Designing a minibinder against an ABC transport auxiliary lipoprotein

A site made mostly of loops poses a mixed chemical problem: exposed nonpolar groups need covering, while backbone amides and charged side chains need partners to replace the water they lose. The target here was such a surface, on an ABC-type transport auxiliary lipoprotein component domain-containing protein from Pseudomonadota. All structures and binding effects described were computed, not measured in a laboratory.

Target sequence: MSNSFWRVTAFCAIAALLAACGSTPPIRHYSLGPVVVAPSAAPVAAETDALTSIVVGPVSLPAGIDRLQIVRTVDGARVEIADSHRWAGSLKDEVTRRLASGIVRQTGIGRVVAWPQSTLAVPTLTVPIDIQRFDAEGFDRVTLEAVWTLRKAGRDIAGRRFAASETVSSPDYGALTAAHGRLVDALAREVSEALVAAQAHQR

Starting binder, 70 residues: VSDSDDELDEEEILREIRWYEEWLESLERKLEELEENGRGDDDYDYKYREIEREMEAVRKYLKEYAALLQ

The predicted pose of the binder on its target:
């Protein structure tokens, strides 16, 4: 009887064991969208004041979702913290950048930075946002509840409670994070409308 | 000459300084809490650097607003 059969059999068994041990799924990272490079088609409010500058943030989140891992609520009460599905930065960073991009796109104001970027000198306006709820319910729905404030010259000049929900289009993290992005865009739209209204009253 | 469209007045500047000072204090409390309770978290280093960047930005704005009082 040849030892070659046992050696080949043992080699195949070891290779099978190594393949099983090495099949850990990769960590996937999600962004709410690309960094807006520049608005090219938003001439509105353009250059009404070339020195107008906006700092978006700080954004605060509930402690349970202020992390790198994507968090979902399941069965109405249990949370799942995804070890292998994470925000590219953090949820806070993704929200702040997406808000800033949304404001640029909708108002045409180019001097908008996401906190804690501090490249602007004394800003004309700051927009603190307190997110009170940003719940991913399974792969079904995302809900955003936030209070935002528009501050100018040491005073609150506008502020509102925002609340909205978005359905998730398919049962995957790509569709889930896309729903987060749509809610952030809706918040950016509301803030942008307040910015435009505030400029209209500066006579 | 109009006052309403000019630069920030002293009261407005002091109000901004107070807001950033309160914010700096809250960041200091967040950092203490992170150091006390968060050291076991796998995102500890990320959160620590985030708070440091925020504190640096707040201190920059405090210096800039203080210069407007000169």
């Amino acid at each position: 009887m040849s030892n070659s059969f046992w050696r080949v059999t043992a080699f195949c068994a070891i290779a099978a064991l190594l393949a099983a041990c090495g099949s850990t799924p990769p960590i996937r990272h999600y962004s709410l969208g690309p960094v807006v490079v520049a608005p090219s088609a938003a001439p509105v409010a353009a250059e009404t004041d070339a020195l107008t500058s906006i700092v978006v943030g700080p954004v605060s989140l509930p402690a349970g979702i202020d992390r790198l891992q994507i968090v979902r609520t399941v069965d109405g009460a249990r949370v799942e913290i995804a070890d292998s599905h994470r925000w590219a930065g953090s949820l806070k960073d993704e929200v702040t950048r997406r808000l800033a991009s949304g404001i640029v796109r909708q108002t045409g104001i180019g001097r908008v930075v996401a906190w804690p970027q501090s490249t602007l000198a004394v800003p004309t306006l700051t927009v603190p946002i307190d997110i009170q709820r940003f719940d991913a319910e399974g792969f079904d729905r995302v809900t955003l509840e936030a209070v935002w404030t528009l501050r100018k010259a040491g005073r609150d000049i506008a502020g509102r409670r925002f609340a909205a929900s978005e359905t998730v289009s398919s049962p995957d993290y790509g569709a889930l994070t896309a729903a987060h992005g749509r809610l952030v865009d809706a918040l950016a739209r509301e803030v942008s409308e307040a910015l435009v209204a505030a400029q209209a009253h500066q006579r | 000459v109009s006052d309403s469209d000019d630069e920030l007045d002293e009261e407005e500047i002091l109000r901004e300084i107070r807001w950033y000072e309160e914010w700096l204090e809250s960041l200091e409390r967040k950092l203490e809490e992170l150091e006390e309770n968060g050291r076991g978290d796998d995102d500890y280093d990320y959160k620590y650097r985030e708070i440091e960047r925020e504190m640096e930005a707040v201190r920059k704005y405090l210096k800039e607003y203080a210069a407007l009082l000169q």

The binder's first helix lay near target R151 to R155, its connecting loop near target L68, Q69 and R86, and its second helix along target W115 to P123. Each variant was compared with the parent, the best design up to that point. Mutations always refer to the binder.

1. Carrying E54->V and Y61->M, both in the second helix, the binder was predicted to bind far worse than the parent. E54 had hydrogen-bonded to target W115 and rested against it and P116. Y61 had covered target W115, S118 and P123 and hydrogen-bonded to the L120 backbone. The replacements only grazed the surface, suggesting a loss of both fit and polar bonding, though their shares could not be separated.

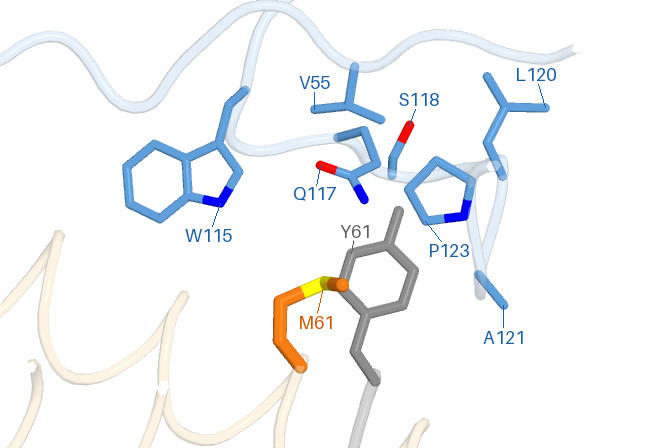
Y61->M near target W115, S118, L120 and P123, with the old side chain gray, the new one orange and target residues blue. Only one of the repeated predictions is pictured each time, with dashes for its possible hydrogen bonds; the text goes by what most predictions agree on, which may be fewer bonds.

2. If the binder took on D43->N in its loop, engagement would likely be preserved. The aspartate had leaned on target L68. The neutral amide also reached R67 and hydrogen-bonded to Q69 and the L68 backbone, but binder D42 lost its salt bridge to target R86. Gains and losses may have cancelled.

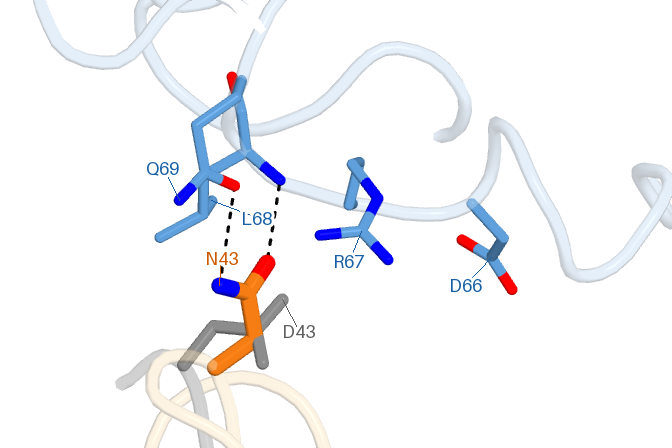
D43->N beside target R67, L68 and Q69.

3. D42->E with R53->A: no appreciable change in predicted binding. The longer loop acid kept the salt bridge to target R86 but gave up the hydrogen bond to Q69. In the second helix, alanine retained little of the arginine's contact with target P116. Neither lost interaction appeared essential.

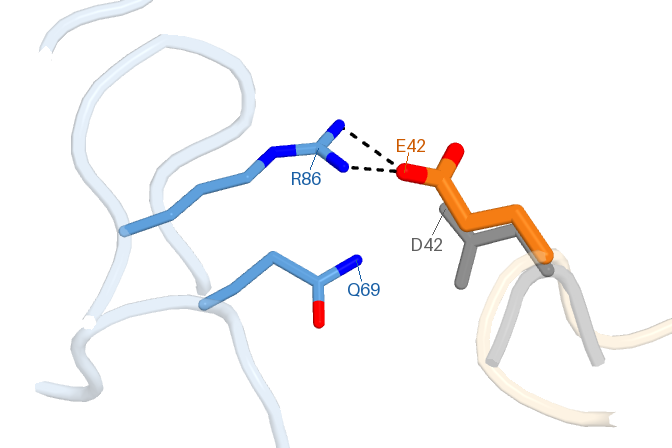
D42->E with target Q69 and R86.

4. With E16->Q and R53->F, modelled binding was severely impaired. In the first helix, E16 had formed a salt bridge with target R151 and a hydrogen bond to the G154 backbone. Glutamine removed that charge, while phenylalanine put a rigid ring where R53 had met target P116. The variant could not be placed reliably, so its contacts offered no explanation.

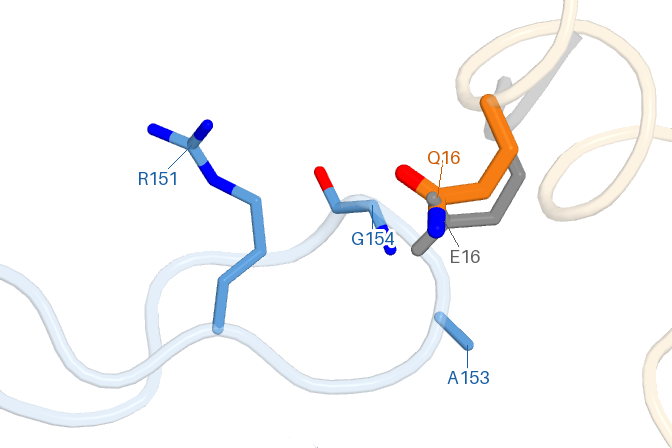
E16->Q and target R151, A153 and G154.

5. Given Y61->W alone, the binder was expected to engage less well. Tryptophan lay against target V55 and W115 but abandoned the tyrosine's contacts with S118, P123 and the L120 backbone. Nearby, binder K60 and E64 also lost hydrogen bonds to the target backbone. The larger ring probably sat differently and disturbed its neighbours.

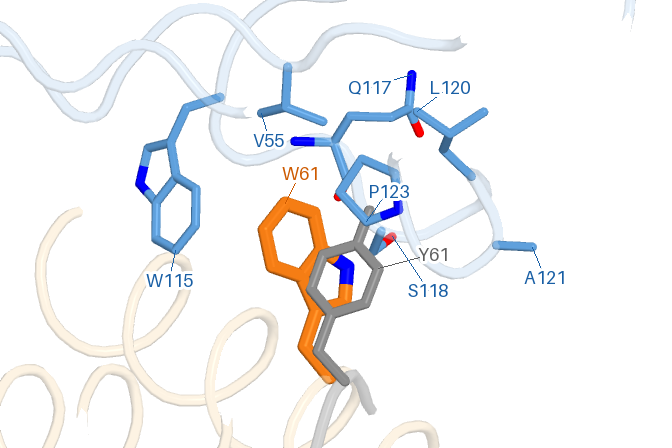
Y61->W among target V55, W115, S118, L120 and P123.

6. R15->Q with E54->M: a far worse binder, by prediction. In the first helix, glutamine only brushed target G154 and R155, where arginine had packed. Methionine still touched target W115 but lost the hydrogen bond and the contact with P116. Nonpolar bulk may be a poor substitute for glutamate here, although either mutation could have been responsible.

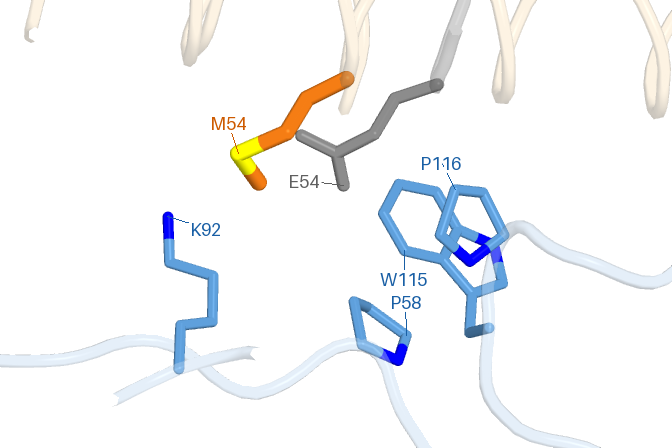
E54->M near target K92, W115 and P116.

7. Carrying E12->R and E16->K, the binder suffered a large predicted loss of binding. These first-helix acids had met target A153 and R151, respectively. No trustworthy pose emerged, but placing positive charges near target R151, K152 and R155 would plausibly cause repulsion.

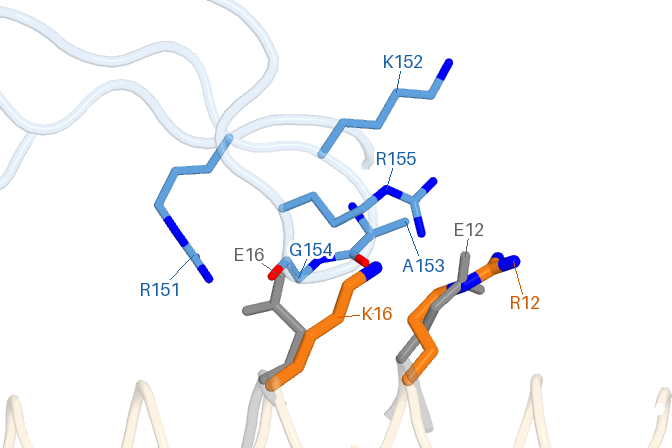
E16->K and E12->R, laid onto the earlier design's pose, beside target R151 to R155.

8. If the binder took on E16->A and E54->Q, engagement would likely be greatly impaired. A16 touched target A153 and bonded to it backbone to backbone, but the R151 salt bridge was gone. Q54 reproduced the glutamate's contacts with target W115 and P116. This pointed toward position 16, without excluding a need for charge at 54.

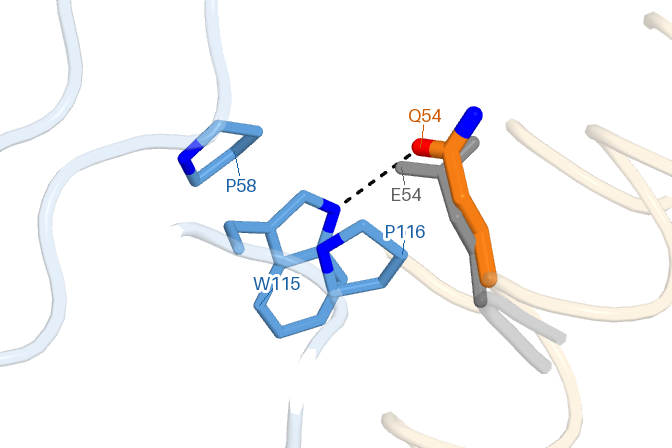
E54->Q with target P58, W115 and P116.

9. R53->S with E54->A: a worse binder in the model. Serine scarcely reached target P116, and alanine touched W115 without hydrogen-bonding to it. Binder Y61 also lost its bond to the target L120 backbone. Since shortening R53 had been tolerated in variant 3, the loss of E54 was the likelier cause.

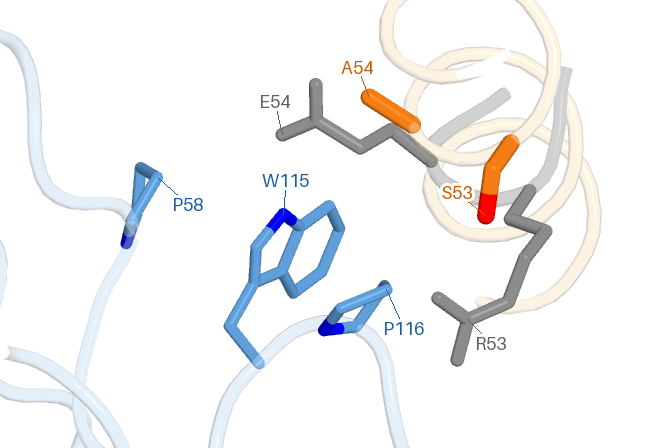
E54->A and R53->S near target W115 and P116.

10. With R15->M and E50->A, predicted binding was about equal to the parent's. Methionine kept contact with target G154 but not R155. In the second helix, removing E50 ended both a salt bridge with target K92 and a close approach to negatively charged D93. An attraction and a repulsion may have disappeared together.

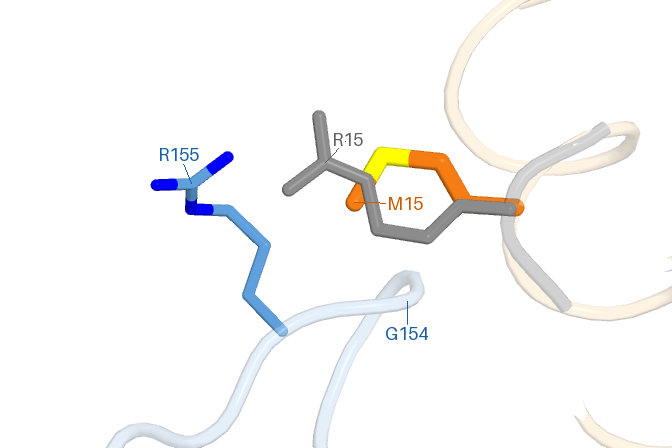
R15->M beside target G154 and R155.

11. Given L8->F and A57->R, the binder was expected to engage much more weakly. F8, ahead of the first helix, left target A153 and grazed V122 and P123. In the second helix, R57 lay on target W115 and P116 as alanine had, but binder E54 lost its hydrogen bond to W115 and its contact with P116. Arginine may have diverted that glutamate, though L8->F could also have contributed.

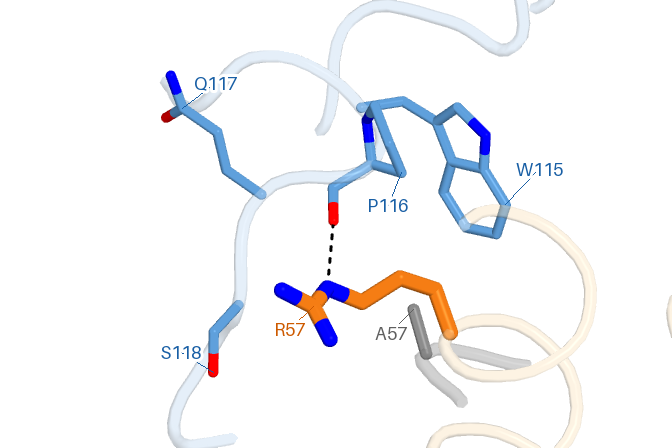
A57->R against target W115 to S118.

12. R53->A alone: essentially no change in computed binding. Most of the contact with target P116 vanished, as in variant 3. This isolated test indicated that the long, charged side chain contributed little overall.

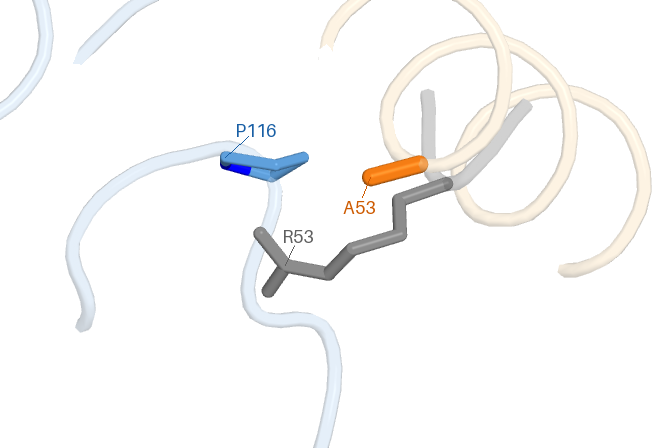
R53->A next to target P116.

13. Carrying D3->N, the binder was about unchanged in predicted binding. Neither residue, near the binder's amino terminus, made lasting contact with the target, so the charge there probably mattered little.

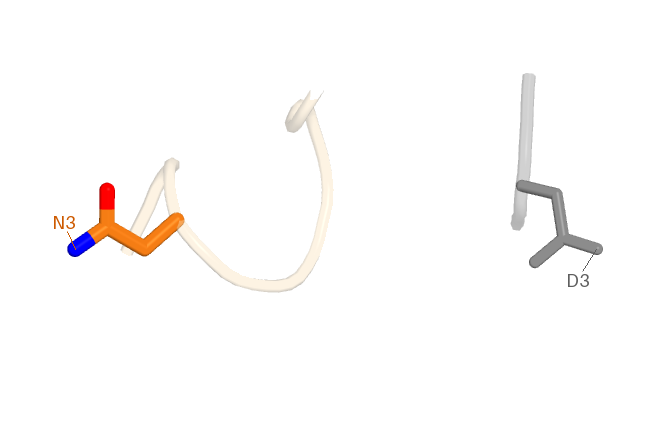
D3->N, with the old binder laid onto the new pose and no target residue close enough to draw.

14. If the binder took on V58->A in its second helix, engagement would likely be enhanced. Valine had pressed on target W115, whereas alanine hardly touched it, so the contacts alone did not explain the gain. Alanine suits helices better than branched valine does and may also have relieved crowding. This variant became the parent.

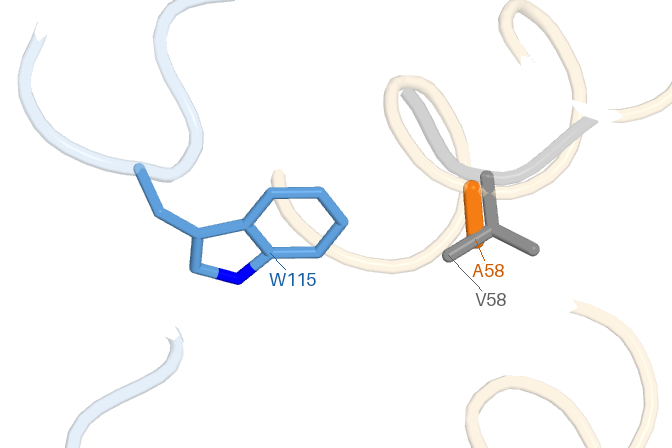
V58->A beside target W115.

15. Y20->W with A57->Q: a better predicted binder than the new parent. In the first helix, Y20 had touched target W115, and the broader tryptophan covered P58 as well. Q57 kept the alanine's contacts with target W115 and P116 and extended to S118. Binder Y61 and E64 also settled against target V122, while binder W23 left W115. Wider coverage plausibly helped, but neither mutation could be credited alone. Both were carried forward.

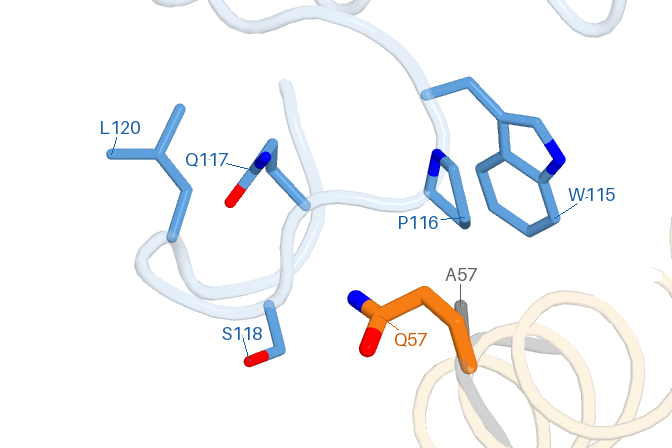
A57->Q near target W115, P116 and S118.

16. With W20->L, the binder was predicted to bind far worse than the parent. Leucine made no lasting target contact, leaving the place where tryptophan had spanned P58 and W115. Being hydrophobic was apparently not enough, and the reach and flat face of a ring seemed to matter. W20 was retained.

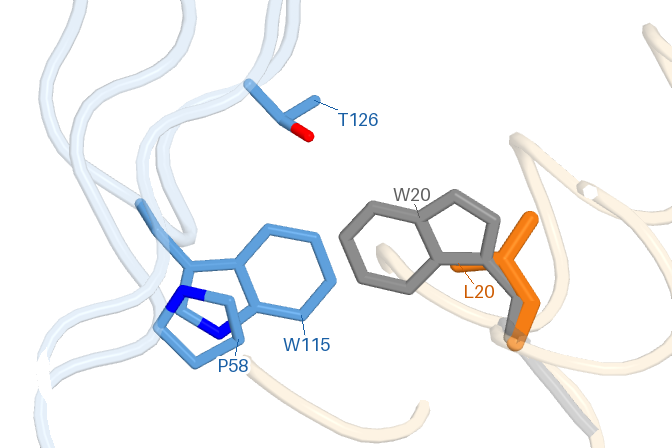
W20->L near target P58, W115 and T126.

The best design overall was variant 15, which carried Y20->W, A57->Q and V58->A. Its interface was modelled with confidence, and it was predicted to bind better than the starting design.

Final sequence: VSDSDDELDEEEILREIRWWEEWLESLERKLEELEENGRGDDDYDYKYREIEREMEQARKYLKEYAALLQ

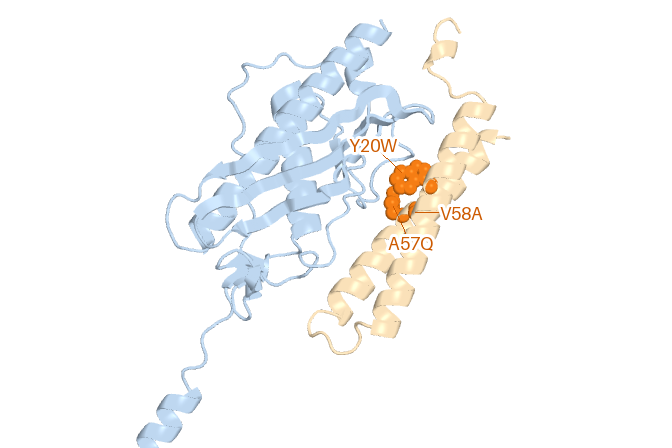
The final complex, with the target pale blue, the binder pale orange and side chains that differ from the start shown as orange spheres.

The predictions favored a binder built around target W115 and the nearby prolines. At binder position 20 they favored a broad aromatic over leucine, at 61 tyrosine over tryptophan, and at 58 alanine over valine. Neutral glutamine was accommodated at 57, whereas arginine appeared only in a much weaker variant.

They also favored keeping two binder glutamates: E16, paired with target R151, and E54, which in the final model hydrogen-bonded to target W115 and formed a salt bridge with K92. Every variant replacing either was predicted to bind worse, although each carried a second mutation. Binder positions 3, 15, 42, 43, 50 and 53 each tolerated at least one substitution. The changes to avoid, on these predictions, were removing those two acids, adding positive charge opposite target R151 to R155, and replacing the rings at 20 and 61 with side chains that fit less well.